# Side-chain replacements in a nanobody against a bacterial DUF503 domain-containing protein

The target was a bacterial DUF503 domain-containing protein: MIIGVRTFDLYIPGCRSLKEKRFVVKSLRDKIRSRFNVSVAEVDHHDLWQRVKIAVVVVNTSADYTNGLLDKVLQIVESERRVNIIEIQTELL

The starting binder was this nanobody: QVQLVETGGGLVQPGGSLRLSCTASGFTVGTYYMTWYRQAPGKQRELVAVIQRYDGRTNYTDSVRGRFTISRDNTKNMVYLQMNSLKPEDTAVYYCNVSGRNSWGQGTQVTVSS

Computed backbone of the complex, before any changes:
């Protein structure tokens, strides 16, 4: 059993409320979940308007498939013009 | 080993300019997310500027937008922070950082005298 976790520490420029932040985060989460069978959660920076850390989690039997899927998720996050990536961490468990 | 060395800090008058440099070794700056942070005495380290890998898209915290510019030179393996219209509130130790590494340099002190 392989558990793949990728965290994205994100900057949201110009965001002026938690409501506006939630909209951006929900849009990004929905985009990811519409393409992949993964879990997506906000895991840090809950009280900051212009920061969010999200975690994407997938369970599989293949490390290569898991890494490939997480790389496709990364492409989605990188193309999101409302955010900038500050840091990425990846773990296979 | 990954190393980051910040240089170019100093004492400057309000309204002045400085250019900070970050020399990287052990990785290629253009293939990573690079950031500048700063930490004033008694405050938490705060984000200043970010540059995305490959395409080089940049962004800034609101307090420096329009005054500071982050850039990189992949051939010299360096990241820069051009700081214009400096204010006393910009006084801090400035750090560059690379994503995926828990490695911080000593930073470089910027002091804007009042």
């Amino acid at each position: 059993m392989i558990i793949g976790v990728r965290t994205f520490d994100l900057y949201i420029p110009g965001c002026r409320s938690l409501k506006e932040k939630r909209f951006v985060v929900k849009s990004l989460r929905d985009k990811i979940r519409s393409r992949f069978n993964v879990s997506v959660a906000e895991v840090d920076h809950h009280d900051l308007w212009q920061r969010v850390k999200i975690a994407v989690v997938v369970v599989n039997t293949s490390a290569d498939y898991t890494n490939g899927l997480l790389d496709k998720v990364l492409q989605i996050v990188e193309s999101e013009r409302r955010v900038n990536i500050i840091e990425i961490q990846t773990e296979l468990l | 080993q990954v190393q980051l060395v910040e240089t170019g800090g100093g004492l400057v008058q309000p309204g002045g300019s400085l250019r900070l440099s970050c020399t990287a070794s052990g990785f290629t700056v253009g293939t990573y997310y690079m950031t500048w942070y700063r930490q004033a005495p008694g405050k938490q380290r705060e984000l200043v500027a970010v540059i995305q890998r490959y395409d080089g898209r940049t962004n800034y915290t609101d307090s420096v937008r329009g005054r500071f510019t982050i850039s990189r030179d992949n051939t010299k393996n360096m990241v820069y922070l051009q700081m214009n219209s400096l204010k006393p509130e910009d006084t801090a130790v400035y750090y560059c950082n690379v994503s995926g590494r828990n490695s911080w340099g000593q930073g470089t002190q910027v002091t804007v005298s009042s």

The site centred on the target strand running from Asn84 through Ile85, Ile86 and Glu87 to Ile88. Nearby lay Glu78 on a helix, Tyr11 on another strand, and Pro13 and Gln50 in loops. The binder met this surface with its three variable loops, CDR1, CDR2 and CDR3, and part of its framework. Residues are numbered sequentially along each chain, not by an antibody scheme. Every structure, and every verdict on binding, came from computation rather than measurement.

1. Here's the takeaway for G30I, T31D and Y33F: predicted binding improved. All three sat in the binder's CDR1, where positions 30 and 31 had no lasting contact with the target before or after. Tyr33 had hydrogen-bonded to target Glu78 and rested against Glu78, Ile85 and Ile88. Phe33, lacking the hydroxyl, kept only the packing with Glu78 and Ile85. A plain ring may have suited this partly hydrophobic patch, but no single replacement could be credited. All three were carried forward as the running best.

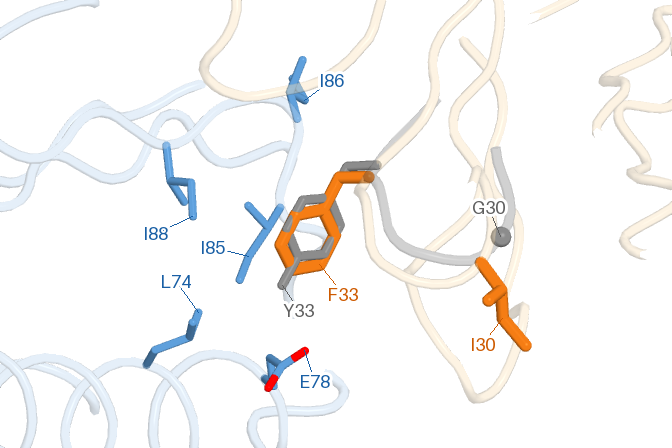
Binder replacements Y33F and G30I, with old side chains in gray, new ones in orange, and target Leu74, Glu78, Ile85, Ile86 and Ile88 in blue. These views use one predicted model apiece and draw its polar contacts as dashes; the text counts only contacts that most of the models share.

2. The V50I variant of the binder gained predicted affinity. In CDR2, Val50 had only grazed target Asn84, Ile85 and Ile86, whereas Ile50 settled against Tyr11 and Asn84. Isoleucine is branched like valine but one carbon larger, so it probably filled space that valine had left open. Ile50 joined the running best.

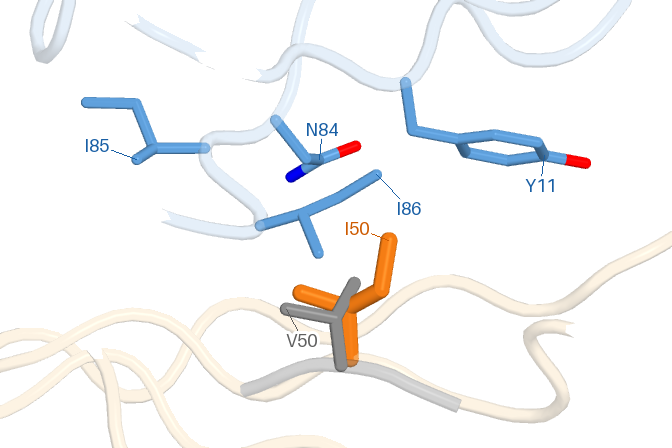
Binder replacement V50I beside target Tyr11, Asn84, Ile85 and Ile86.

3. F33Y, S99E and G100R greatly weakened computed binding, and the binder could no longer be placed reliably on the target. In its CDR3, Ser99 had leaned on target Glu87, and the backbone of Gly100 had hydrogen-bonded to the same residue. A glutamate at 99 may have repelled Glu87, and arginine may have denied the loop a shape that glycine allowed. The running best stood.

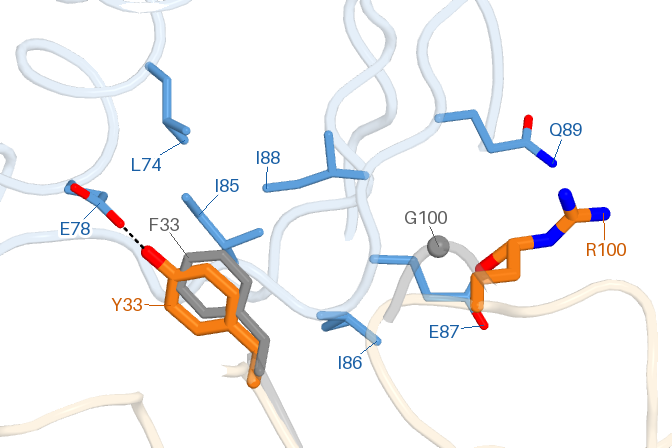
Binder replacements F33Y and G100R, with target Glu78 and the stretch from Ile85 to Gln89.

4. F33G, V98L and S99P in the binder, when compared with the running best, produced far looser modelled binding. Gly33 had no ring to lay against target Glu78 and Ile85. In CDR3, Leu98 lost valine's faint contact with target Glu87, and Pro99 met Ile86 instead of Glu87. Binder Arg53 and Arg57 picked up contacts, while Asp62 lost its hydrogen bond to target Gln50. A gap left by the ring was one plausible cost, and the variant was dropped.

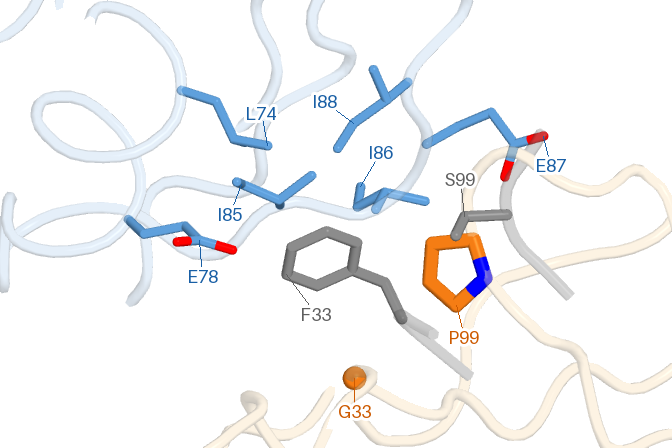
Binder replacements S99P and F33G near target Glu78, Ile85, Ile86 and Glu87.

5. For F33Y, I50V and S99G, the takeaway was that predicted binding deteriorated. Binder Tyr33 regained its hydrogen bond to target Glu78, but Val50 no longer reached Tyr11. Binder Gly99 merely brushed target Ile86 and Glu87, and the neighbouring Gly100 lost its backbone bond to Glu87. Two glycines in a row may have left CDR3 too flexible. Nothing was kept.

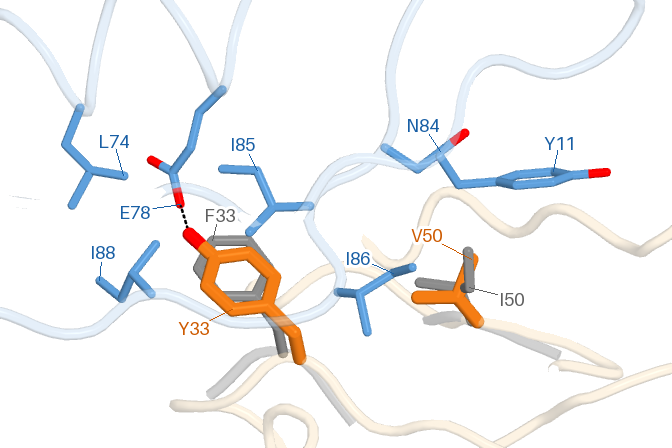
Binder replacements F33Y and I50V, with target Tyr11, Glu78, Asn84 and Ile85.

6. The F33Y, Q52M and R57G variant lost a great deal of predicted affinity and had no dependable binding geometry. In the binder's CDR2, Gln52 had lain against target Asn84 and hydrogen-bonded to the backbone of Ile85, while Arg57 had bonded to the backbone of Glu78. Neither methionine nor glycine has a side chain that can donate such a bond, which may explain the loss. The running best was unchanged.

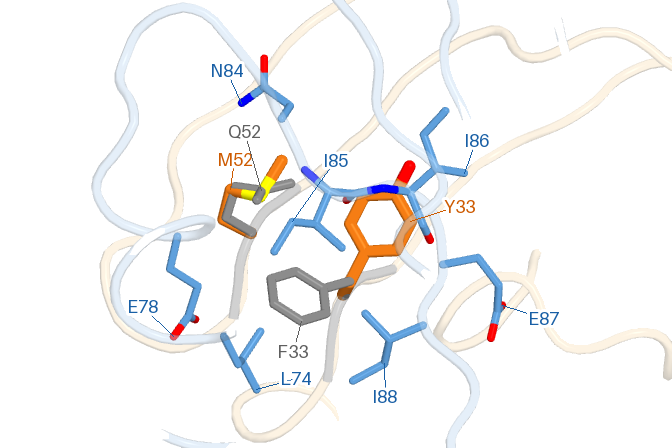
Binder replacements F33Y and Q52M, laid onto the earlier design's pose, with target Glu78, Asn84 and Ile85.

7. N102G had essentially no effect on computed binding. Neither asparagine nor glycine at this CDR3 position engaged the target consistently. The hydrogen bond from binder Asp62 to target Gln50 disappeared, suggesting that it contributed little. With no clear gain, the running best retained Asn102.

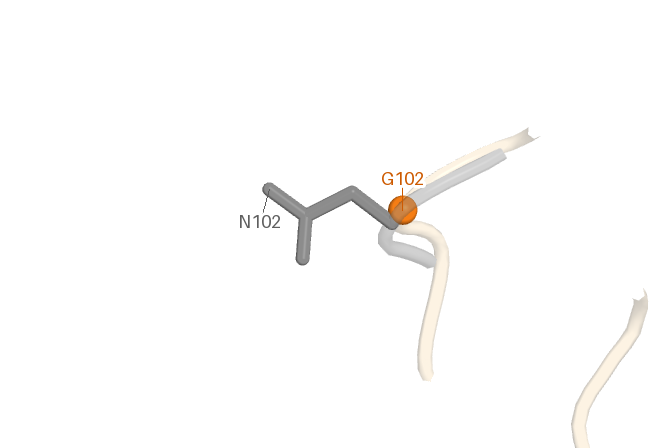
Binder replacement N102G, with no target residue near enough to be drawn.

8. Set against the running best, F33P, R57L and S99D produced much looser predicted binding, with no trustworthy model of the complex. Proline removed the binder's ring from target Glu78 and Ile85, leucine could not reproduce arginine's bond to the Glu78 backbone, and aspartate put a negative charge where serine had met Glu87. Any of these could have been responsible, and all were discarded.

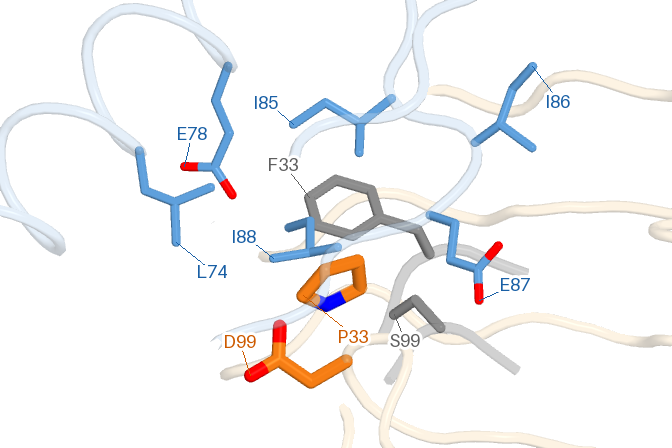
Binder replacements F33P and S99D near target Glu78, Ile85 and Glu87.

9. Here's the takeaway for F33Y, R53Q and R57Q: modelled binding deteriorated sharply. No convincing arrangement of the two proteins emerged. Both of these CDR2 arginines had held target Glu78, Arg53 through a salt bridge and Arg57 through a hydrogen bond to its backbone. Glutamine is polar but shorter and uncharged, so it probably served this acidic spot poorly. Both arginines stayed, as did Phe33.

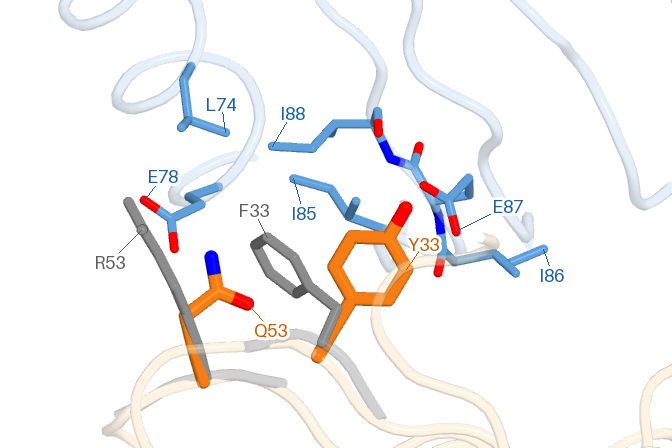
Binder replacements F33Y and R53Q, superimposed on the earlier design's pose, with target Leu74, Glu78 and Ile85.

10. The F33I, T35R and S99G variant suffered a large loss of predicted affinity, and its position on the target became uncertain. Thr35, in the binder's CDR1, had nestled against target Ile86, a hydrophobic neighbour unlikely to welcome a long, charged arginine. The binder also gave up its ring at 33 and its serine beside target Glu87, so the cause could not be isolated. The variant was set aside.

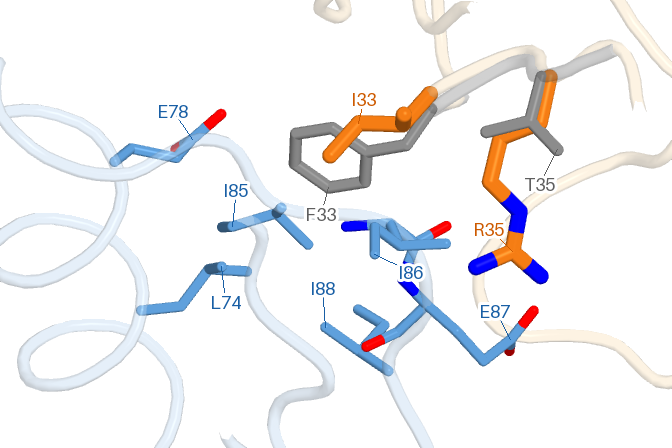
Binder replacements F33I and T35R, laid onto the earlier design's pose, with target Glu78, Ile85 and Ile86.

11. Q52R, S99G and G100M severely weakened predicted binding, leaving no credible bound structure. Arginine may have been too long to reproduce the bond from binder Gln52 to the target's Ile85 backbone. The other two replacements altered the CDR3 residues that had held target Glu87. None was carried forward.

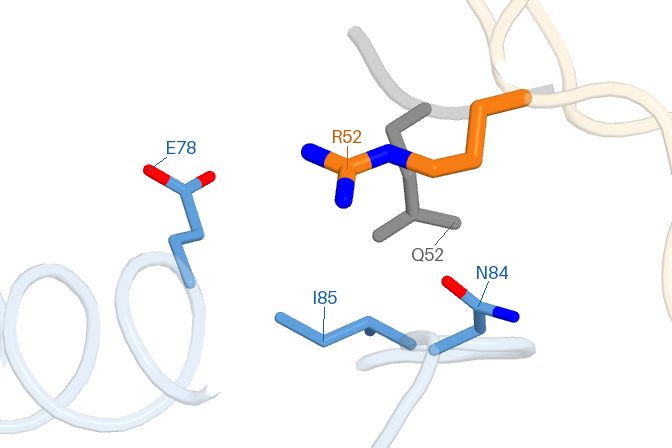
Binder replacement Q52R beside target Glu78, Asn84 and Ile85.

12. R53L in the binder, when compared with the running best, produced far looser computed binding, and the complex could not be modelled with confidence. Here we had a single replacement to interpret. Leucine carries no charge and cannot form the salt bridge that binder Arg53 had made with target Glu78, so that charge pair appeared to be an anchor of the interface. Arg53 remained.

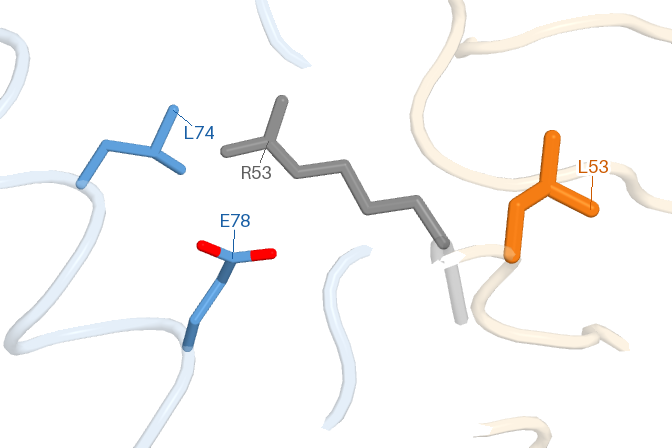
Binder replacement R53L, superimposed on the earlier design's pose, with target Leu74 and Glu78.

13. The takeaway for F33N was that predicted binding deteriorated steeply. Binder Asn33 made a hydrogen bond to the backbone of target Ile85, but the ring's packing was gone. Binder Gln52 left target Asn84 and Ile85 for the Glu78 backbone, and Ser99 came away from Glu87. The ring therefore seemed both to cover the target and to keep other binder residues in place, which a small polar group could not do. Phe33 was retained.

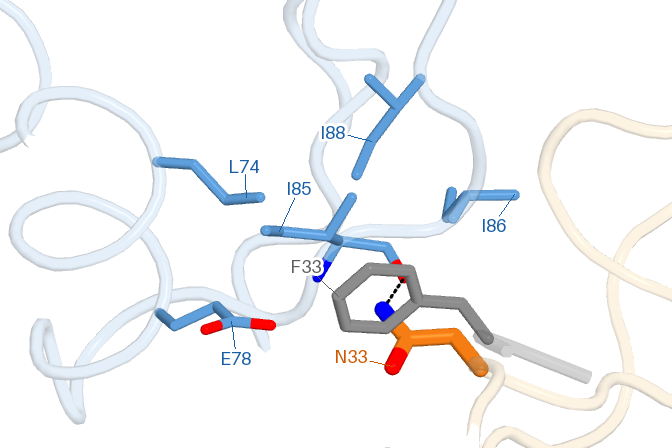
Binder replacement F33N among target Leu74, Glu78, Ile85, Ile86 and Ile88.

14. The Y32S, R101L and N102G variant of the binder gained predicted affinity. Positions 32 in CDR1 and 102 in CDR3 had no stable target contact before or after, and Leu101 gained only a glancing one with target Glu87. The clearer changes were nearby: binder Phe33 now reached target Ile88, and Ser99 hydrogen-bonded to the Ile88 backbone. The benefit may thus have been indirect, through loop shape. N102G alone had been neutral, which pointed to the other two replacements or to the combination. This became the running best.

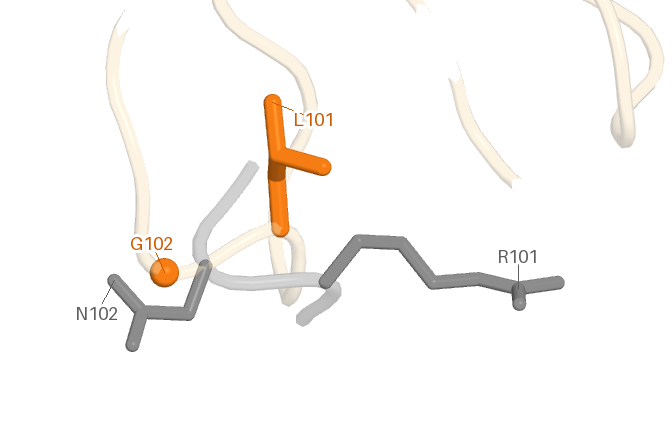
Binder replacements R101L and N102G, with no target residue close enough to be drawn.

15. F33Y, N97S and S99R greatly weakened modelled binding. Binder Tyr33 hydrogen-bonded to target Glu78 but lost Ile88, and Ser97 in CDR3 lost a marginal contact with Glu87. Binder Arg99 lay against target Glu87 without forming a salt bridge, and the bonds from binder positions 99 and 100 to the target strand both vanished. An opposite charge was apparently no substitute for a small residue that fitted. The running best stood.

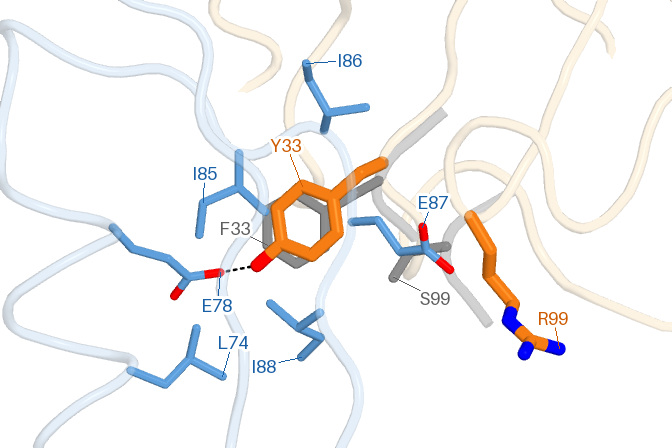
Binder replacements F33Y and S99R near target Glu78, Ile85, Glu87 and Ile88.

16. Compared with the running best, F33Y, I50V and Q52N produced much looser predicted binding. Binder Val50 again fell short of target Tyr11. Asn52, one carbon shorter than glutamine, bonded to target Asn84 instead of the Ile85 backbone. New hydrogen bonds from binder Tyr33 to target Glu78, and from binder Arg57 to target Val83 and Asn84, did not compensate. Where the bonds formed seemed to matter more than their number, and the variant was dropped.

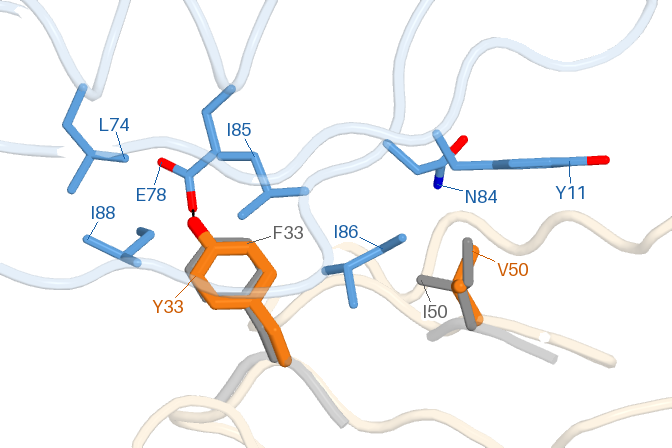
Binder replacements F33Y and I50V, with target Tyr11, Glu78, Asn84 and Ile88.

17. Here's the takeaway for F33K, Q52E and N97D: computed binding deteriorated badly, and no reliable placement was found. Lysine put a charge where the binder's ring had covered target Ile85 and Ile88. Glutamate at 52 lacked glutamine's ability to donate a hydrogen bond, and aspartate at 97 may have repelled target Glu87. These possible costs could not be separated, and none of the replacements was kept.

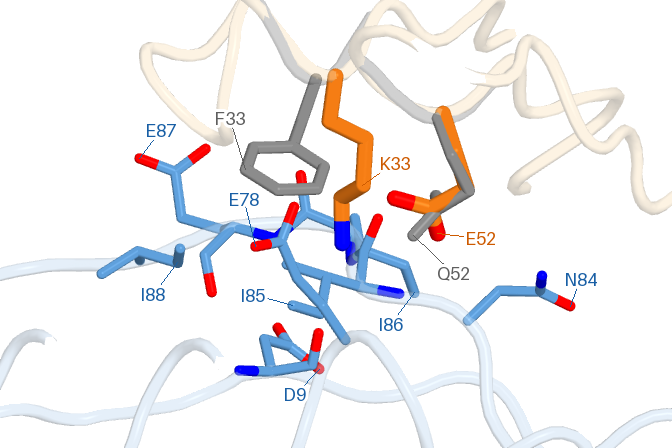
Binder replacements F33K and Q52E, laid onto the earlier design's pose, with target Glu78, Asn84, Ile85 and Ile88.

18. The Q52T variant lost much of its predicted affinity. Binder Thr52 kept neither the packing with target Asn84 nor the bond to the Ile85 backbone. The whole binder shifted, its Arg57 releasing the target's Glu78 backbone and its Asn59 leaving target Tyr11. Threonine was probably too short, and this lone replacement suggested that glutamine helped to align CDR2. Gln52 stayed.

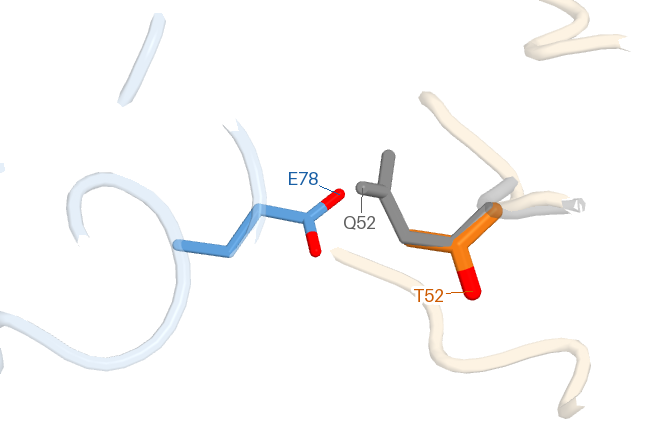
Binder replacement Q52T, with the old binder laid onto the new pose and target Glu78 drawn.

The best design overall was variant 14, carrying G30I, T31D, Y32S, Y33F, V50I, R101L and N102G. It was predicted to bind far better than the starting nanobody, with a confidently modelled interface.

Its sequence was: QVQLVETGGGLVQPGGSLRLSCTASGFTVIDSFMTWYRQAPGKQRELVAIIQRYDGRTNYTDSVRGRFTISRDNTKNMVYLQMNSLKPEDTAVYYCNVSGLGSWGQGTQVTVSS

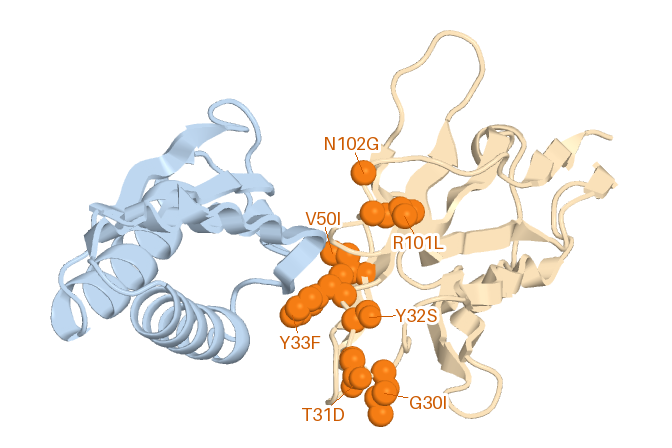
The whole final complex, with the target in pale blue, the binder in pale orange, and side chains that differ from the start as orange spheres.

So what did this target want from a binder? The predictions favored a polar grip from CDR2: a positively charged Arg53 paired with target Glu78, and Gln52, long enough to reach the backbone of target Ile85. Replacing either alone was very costly. Binder Arg57 also bonded to the Glu78 backbone, although it was only ever changed alongside other residues. Around that grip, the predictions favored hydrophobic packing, with binder Phe33 over target Glu78, Ile85 and Ile88, and Ile50 against Tyr11 and Asn84.

In CDR3, the favored design kept the small Ser99 and Gly100 close to target Glu87 and Ile88, and in CDR1 it kept Thr35 against Ile86, though the evidence there came from combined replacements. Binder Leu47, Asn59, Tyr60 and Thr61 gathered around target Tyr11 and were never varied.

The predictions disfavored removing the charge at binder position 53, shortening 52, or giving up the ring at 33. Variants with acidic or bulky residues at 99 and 100 also fared poorly, as did every combination that restored Tyr33, even when its extra hydrogen bond formed.